# Reading a nanobody interface on a phage terminase small subunit

A tyrosine on one of the target's helices lies at the centre of this site, met by all three of the nanobody's binding loops (CDR1, CDR2 and CDR3). The target is a putative P27 family phage terminase small subunit from Alphaproteobacteria. Every structure and outcome here is computed rather than measured.

Target sequence: MNKPRQPRYADIFRGDAEKEAEAKAVWHEVVGELDEKGLITETRLKIADRYARACAEYAVLYPIAASEGPVKTGPNGGDVFNFNWSACEKLNDRMAKFEDQLRLDLRHSDVSEKPAPANPTKADDYLD

Starting nanobody: QLQLQESGPGLVKPSETLSLTCTVSGGSVSSYNRFWGWIRQPPGKGLEWIGHIFNPKHTRYNPSLENRVTISVDTSKNQFSLKLSSVTAADTAVYYCARLPHGSALYGSPGADYRGQGTLVTVSS

Predicted starting complex, target first:
Amino acid sequence: MNKPRQPRYADIFRGDAEKEAEAKAVWHEVVGELDEKGLITETRLKIADRYARACAEYAVLYPIAASEGPVKTGPNGGDVFNFNWSACEKLNDRMAKFEDQLRLDLRHSDVSEKPAPANPTKADDYLD
Amino acid sequence: QLQLQESGPGLVKPSETLSLTCTVSGGSVSSYNRFWGWIRQPPGKGLEWIGHIFNPKHTRYNPSLENRVTISVDTSKNQFSLKLSSVTAADTAVYYCARLPHGSALYGSPGADYRGQGTLVTVSS
Repeated sequence: MNKPRQPRYADIFRGDAEKEAEAKAVWHEVVGELDEKGLITETRLKIADRYARACAEYAVLYPIAASEGPVKTGPNGGDVFNFNWSACEKLNDRMAKFEDQLRLDLRHSDVSEKPAPANPTKADDYLD
Repeated sequence: QLQLQESGPGLVKPSETLSLTCTVSGGSVSSYNRFWGWIRQPPGKGLEWIGHIFNPKHTRYNPSLENRVTISVDTSKNQFSLKLSSVTAADTAVYYCARLPHGSALYGSPGADYRGQGTLVTVSS
């Protein structure tokens, strides 16, 4: 079994066993897919490492952000921005870029093309 | 190549529980950092997100359904399931199992990276 050397996630996520375990699992899954497709390169391995780290951070943050929502009630009863939610949004963007660069199964140029009337992200409509 | 297939009864009586199973092939429901979920489309209406599960510990449901919905994973069979209790005619729809993109999962939107062909469930006497 030909495996590239895994990054030292124990050192990278020192003291965070959950992030270490998640990053190791993602690394092996992604590199296994790259190997199966004949896509292993030094550049893609560097991107796979960045992806694994982003996924590890997301896995820890997502349950917190989802339970809290994008806006929280502040001490004075007004709305305050949830930084955990913002971090998840940024990690989503990074993970999507890395998935495209790695040519993972999620990379579809446009299977159904344009956004449907039931646009899955209300955020775009809200921000406009 | 990841594929998802819905199975379950196509007819459910009012007040009973709708129960569907999604069988995953070409991939694993235990894959890290993935959202497995259900969306539906009532006749003549748009897609509606029902809910999803992330890392089998973390479920999230559409607030309009949350008191009636349960999503679970059976890793030994590589399946995940939907139970929707106390159904009425309003629950008649085409039901899809899906792997949800992280953006859709975060916002509770009905997007899908991969989606089954769908199964019609009719709630009728």

Numbering is sequential along each chain, with no antibody scheme applied, making that central residue target Tyr62. Each variant is built on and compared with the current lead, initially the starting nanobody.

## 1. Pro110Glu

Binder Pro110, in CDR3, makes no lasting contact with the target. What happens when it becomes glutamate?

Prediction: The mutation is predicted to impair binding, and no reliable pose emerges. Contacts do not explain this, though proline's rigidity may help shape the loop.

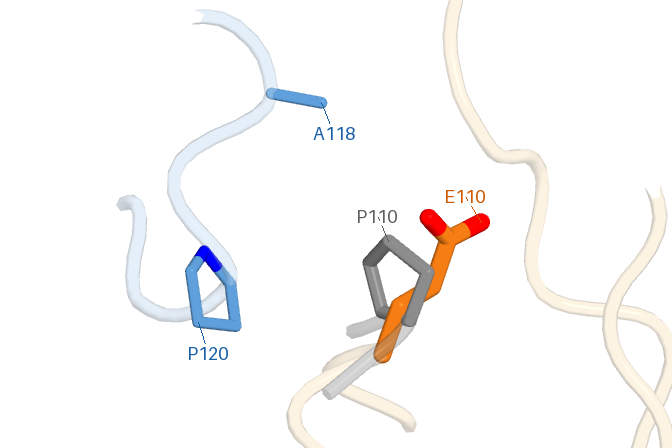
Pro110Glu overlaid on the earlier pose, with the old side chain gray, the new one orange, and target Ala118 and Pro120 blue. These views use one predicted model apiece and draw its polar contacts as dashes; a bond that most other predictions lack is treated as absent in the text.

## 2. Leu106Ile

Binder Leu106, in CDR3, nestles among target Tyr62, Trp85, Cys88 and Glu89. How does its isomer isoleucine fare?

Prediction: Predicted binding is weaker, and the binder's placement is uncertain. Branching closer to the backbone may fit this patch less well.

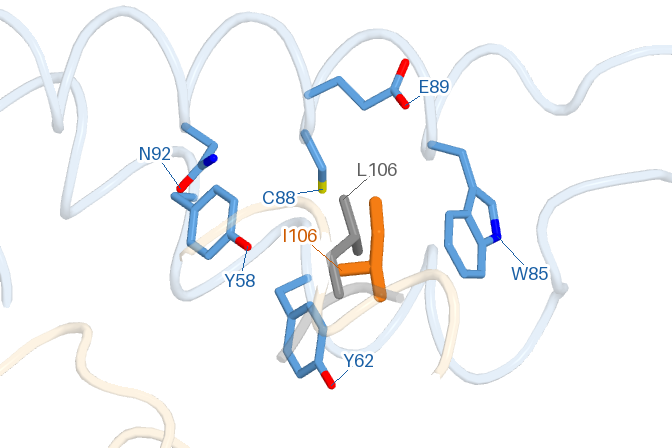
Leu106Ile beside target Tyr62, Trp85, Cys88 and Glu89.

## 3. Leu106Trp

What if tryptophan takes binder Leu106's place against the same target residues?

Prediction: This variant underperforms in silico, without a dependable pose. The double ring may be too bulky for the space.

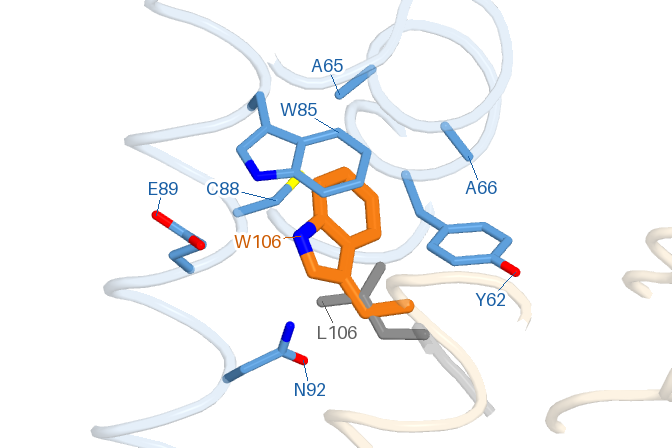
Leu106Trp beside target Tyr62, Ala65, Trp85 and Cys88.

## 4. His102Phe

Binder His102, in CDR3, rests against target Tyr58 and Met95. What does a phenylalanine ring do here?

Prediction: The swap is predicted to be damaging and leaves the pose unresolved. Histidine's smaller, polar ring may better suit this spot.

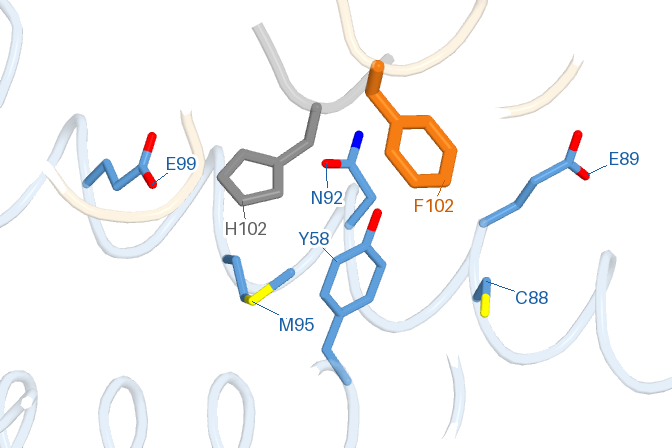
His102Phe near target Tyr58, Asn92 and Met95.

## 5. Leu106Phe

Binder Leu106 still touches target Tyr62, Trp85, Cys88 and Glu89. How does phenylalanine compare?

Prediction: Leu106Phe is predicted to improve binding, and this variant becomes the current lead. The ring keeps the same partners, while the pose shifts and binder Ser31 loses its hydrogen bond to target Glu29. A single flat ring plausibly fills this aromatic patch better than leucine or isoleucine, without tryptophan's bulk.

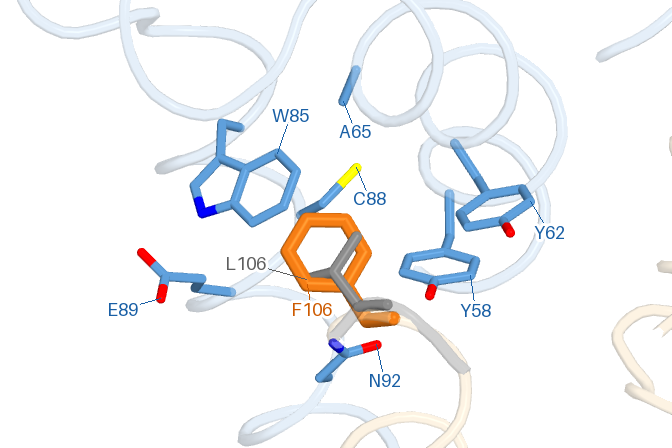
Leu106Phe, with the old binder overlaid on the new pose, among target Tyr62, Trp85, Cys88 and Glu89.

## 6. Arg99Lys

Binder Arg99, in CDR3, has no consistent target partner in the current lead. What follows from substituting lysine, which is also positive?

Prediction: Predicted binding is far weaker, with no trustworthy pose. The current lead's contacts offer no explanation, but charge alone appears insufficient.

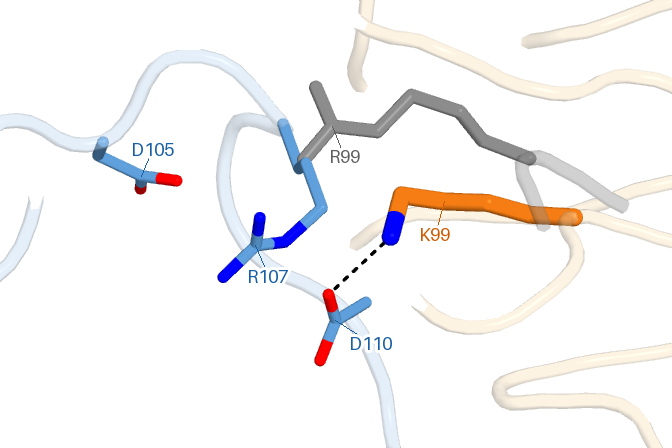
Arg99Lys near target Asp105, Arg107 and Asp110.

## 7. Phe106Glu

Binder Phe106 lies against target Tyr62, Trp85, Cys88 and Glu89. How does the site respond to glutamate?

Prediction: The mutation is predicted to impair binding severely, and no clear pose forms. It probably sacrifices aromatic packing while placing a negative charge beside target Glu89.

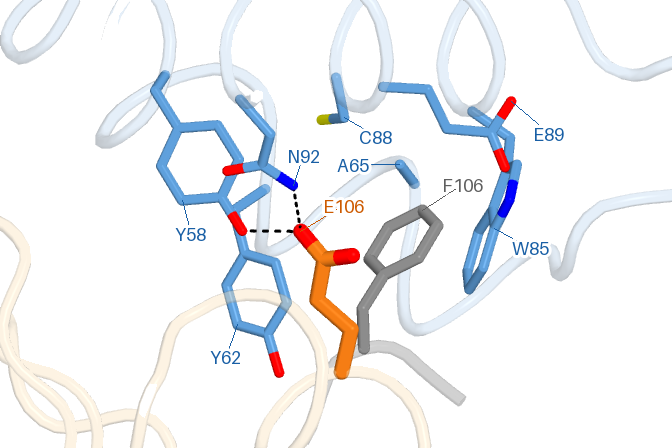
Phe106Glu among target Tyr62, Trp85 and Glu89.

## 8. Arg34Asp + Gly111Asp

Binder Arg34, in CDR1, only grazes target Tyr51 and Glu99, while Gly111, in CDR3, has no regular contact. What if both become aspartate?

Prediction: The pair greatly underperforms in silico and cannot be placed reliably. Repulsion from target Glu99 or lost glycine flexibility could contribute, but the two mutations' effects cannot be separated.

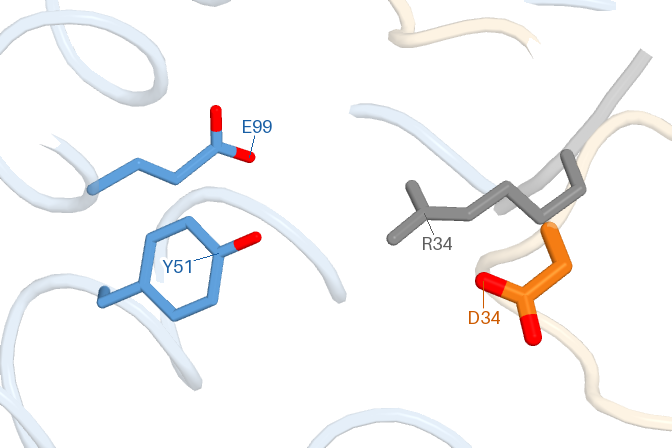
Arg34Asp near target Tyr51 and Glu99.

## 9. Tyr32Arg + Tyr107Arg

Binder Tyr32, in CDR1, leans on target Glu22 and Ala25. Binder Tyr107, in CDR3, touches target Trp85 and Glu89, hydrogen bonding to the latter. What do arginines do in their place?

Prediction: Predicted binding is far stronger, and both mutations join the current lead. In a shifted pose, Arg32 forms a salt bridge with target Glu22 and a backbone hydrogen bond to Glu29, and touches Ala25 and Val26. Binder Arg107 forms a salt bridge with target Glu89.

Elsewhere, binder Asn33 and Asn55 gain hydrogen bonds to target Tyr51 and Glu22 respectively, binder Phe106 reaches target Ala65, and binder His102 leaves target Met95. Pairing positive side chains with glutamates likely helps, although neither mutation can be credited alone.

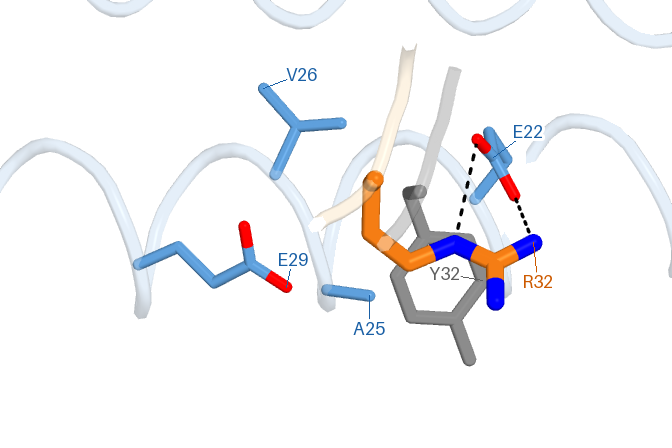
Tyr32Arg beside target Glu22, Ala25, Val26 and Glu29.

## 10. Asn33Ser

Binder Asn33, in CDR1, hydrogen bonds to target Tyr51 and sits against Cys55. How does the shorter serine perform?

Prediction: It is predicted to be very damaging. Ser33 keeps the Cys55 contact and hydrogen bonds to target Glu22, but the pose moves. Binder Arg32 trades its Glu22 salt bridge for one with target Glu18 and leaves Ala25 and Val26, while binder Arg34 pairs with target Glu29. Asparagine may hold CDR1 in an alignment that these new bonds cannot make up for.

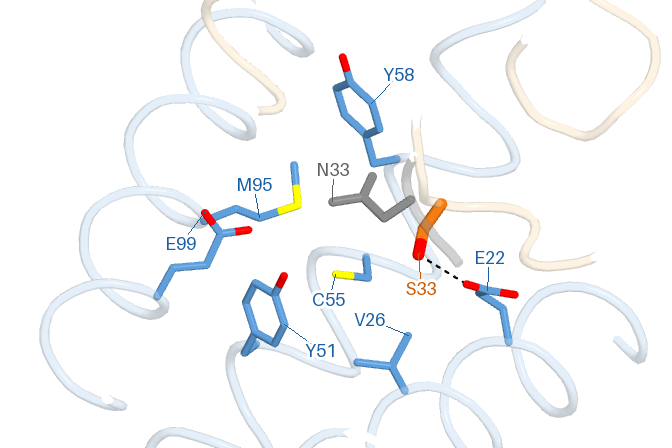
Asn33Ser near target Glu22, Tyr51 and Cys55.

## 11. Arg34Tyr

In the current lead, binder Arg34 forms a salt bridge with target Glu99. What is the effect of tyrosine here?

Prediction: Predicted binding is much weaker, and the pose is uncertain. Losing the charge pair is a likely cause, perhaps compounded by the rigid ring.

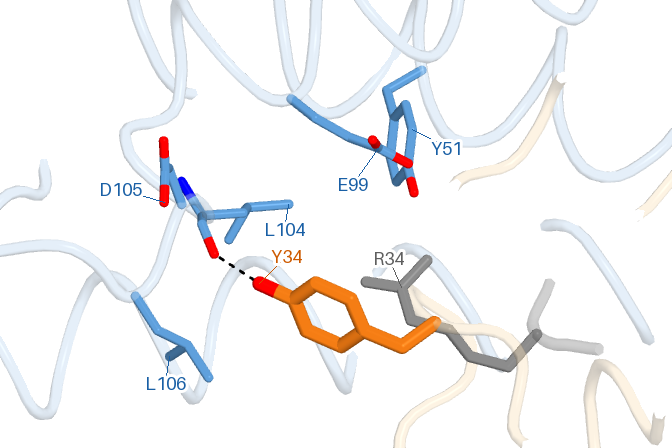
Arg34Tyr near target Tyr51, Glu99 and Asp105.

## 12. His58Met

Binder His58, in CDR2, rests on target Pro63. What changes with methionine?

Prediction: The variant underperforms in silico by a wide margin. Met58 touches both target Tyr62 and Pro63, but the binder shifts and its Asn55 loses the hydrogen bond to target Glu22. That rearrangement may cost more than the added packing returns.

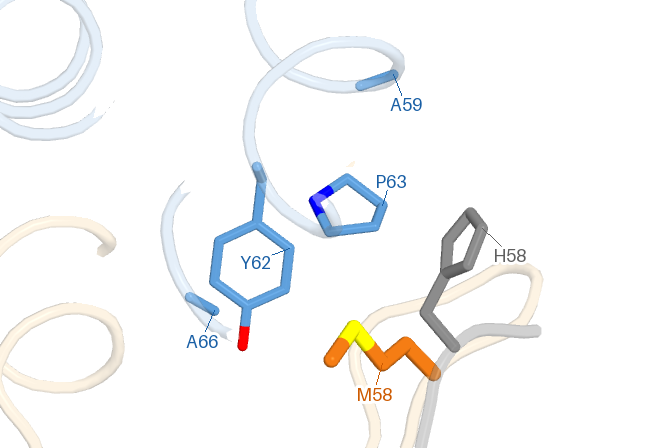
His58Met beside target Tyr62 and Pro63.

## 13. Phe54Val + Asp113Asn

Binder Phe54, in CDR2, covers target Tyr58, Ala59 and Tyr62, while Asp113, in CDR3, just brushes target Arg107. How do valine and asparagine fare together?

Prediction: They are predicted to impair binding sharply, yielding no convincing pose. Lost aromatic packing is a plausible reason, though Asp113Asn may share responsibility.

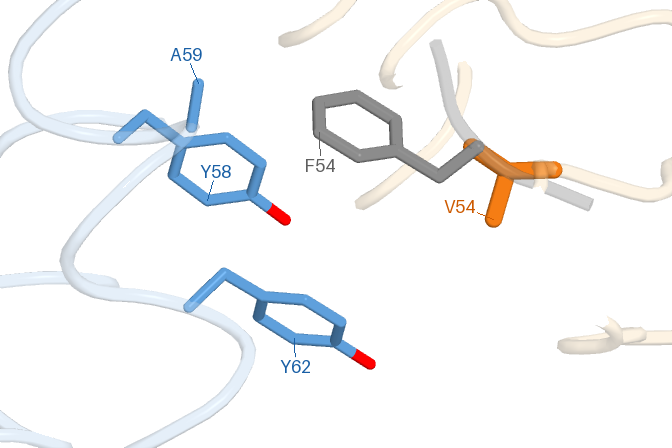
Phe54Val beside target Tyr58, Ala59 and Tyr62.

## 14. Pro56Leu

Binder Pro56, in CDR2, makes no persistent target contact. What happens with leucine?

Prediction: Pro56Leu is predicted to be advantageous and joins the current lead. Leu56 has no persistent contact either. As the pose adjusts, binder His102 regains target Met95, binder Arg32 leaves target Val26, and binder Asn33 loses its hydrogen bond to target Tyr51. These changes do not clearly explain the gain, though removing proline may let CDR2 relax.

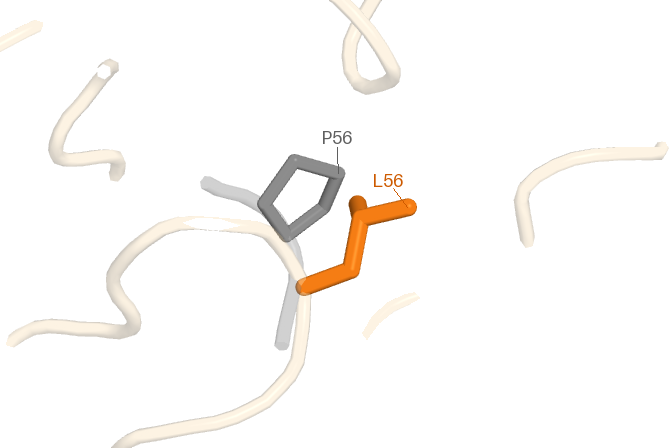
Pro56Leu, with no target residue near enough to draw.

## 15. Phe54Pro

Binder Phe54 still lies across target Tyr58, Ala59 and Tyr62. What does proline do in its place?

Prediction: Predicted binding is far weaker, with no well-defined pose. Proline probably cannot cover the same surface and may also distort the backbone.

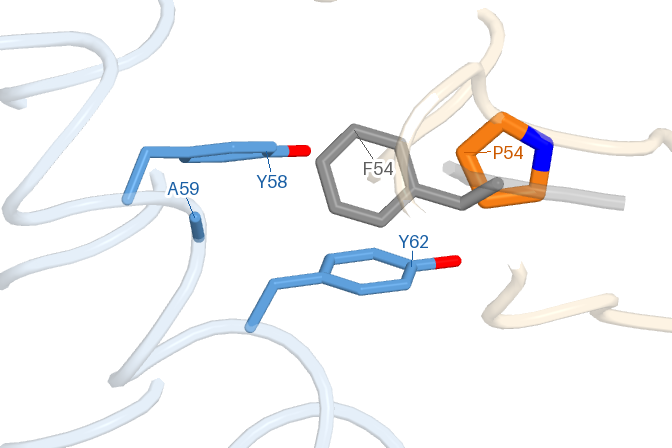
Phe54Pro beside target Tyr58, Ala59 and Tyr62.

## 16. Phe35Met + Tyr114Phe

Binder Phe35, in CDR1, contacts target Tyr58 and Tyr62, and Tyr114, in CDR3, contacts target Asp105 and Arg107. How do methionine and phenylalanine compare?

Prediction: The pair is predicted to be tolerated, with binding about unchanged, so it is not carried forward. Met35 keeps both tyrosine contacts, Phe114 keeps only Asp105, and a shift brings binder His58 against target Tyr62. Both mutations may be neutral, or their effects may cancel.

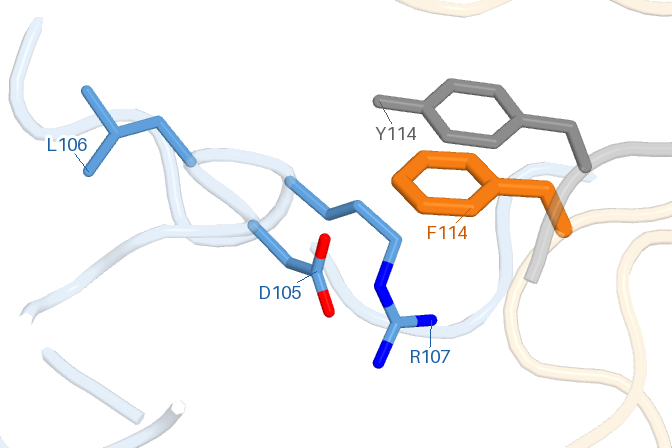
Tyr114Phe near target Asp105, Leu106 and Arg107.

## 17. Arg34Ile

Binder Arg34 remains paired with target Glu99. What results from isoleucine here?

Prediction: This variant underperforms in silico. Ile34 finds no stable partner, the pose shifts, and binder Arg99 loses a salt bridge that it makes with target Asp105 in the current lead. Together with the other replacements at position 34, this suggests that a long, positive side chain matters there.

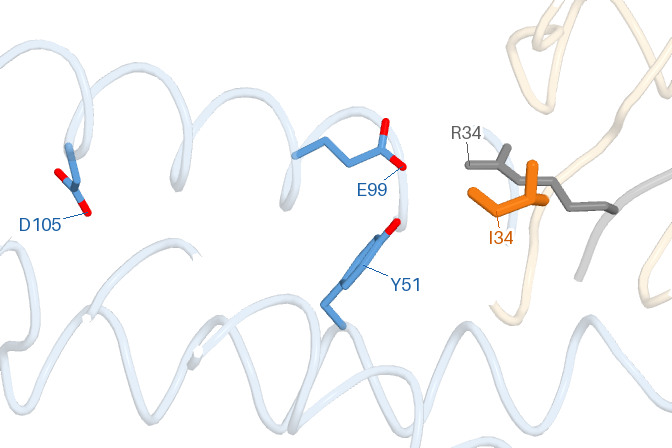
Arg34Ile near target Tyr51, Glu99 and Asp105.

## What this target wants from a binder

The best design overall is variant 14, carrying Tyr32Arg + Pro56Leu + Leu106Phe + Tyr107Arg. Its predicted binding is far stronger than the starting nanobody's, and its interface is modelled with confidence.

Final nanobody: QLQLQESGPGLVKPSETLSLTCTVSGGSVSSRNRFWGWIRQPPGKGLEWIGHIFNLKHTRYNPSLENRVTISVDTSKNQFSLKLSSVTAADTAVYYCARLPHGSAFRGSPGADYRGQGTLVTVSS

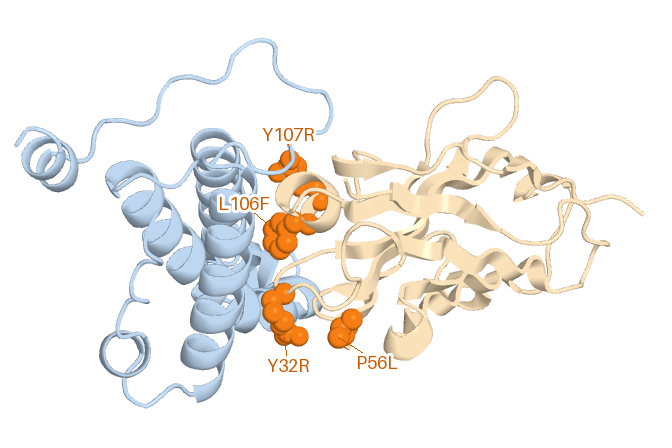
The final complex, with the target pale blue, the binder pale orange, and side chains that differ from the start as orange spheres.

The predictions favor an aromatic centre. Binder Phe54 and Phe35 cover target Tyr58 and Tyr62, although methionine at 35 is tolerated alongside Tyr114Phe. Binder position 106, between target Tyr62 and Trp85, does best with phenylalanine among the residues tried. Histidines suit binder positions 58 and 102, against target Pro63 and Met95 respectively.

Around that centre, they favor arginines facing acidic residues: binder Arg32, Arg34, Arg99 and Arg107 pair with target Glu22, Glu99, Asp105 and Glu89 respectively. Binder Asn33 and Asn55 add hydrogen bonds to target Glu22, and leucine is preferred to proline at binder position 56.

In the binder, the predictions argue against isoleucine, tryptophan or glutamate at 106, losing the aromatic ring at 54, shortening Asn33, and replacing Arg34. Even lysine for Arg99 is disfavored, as is glutamate for Pro110, which has no lasting contact with the target.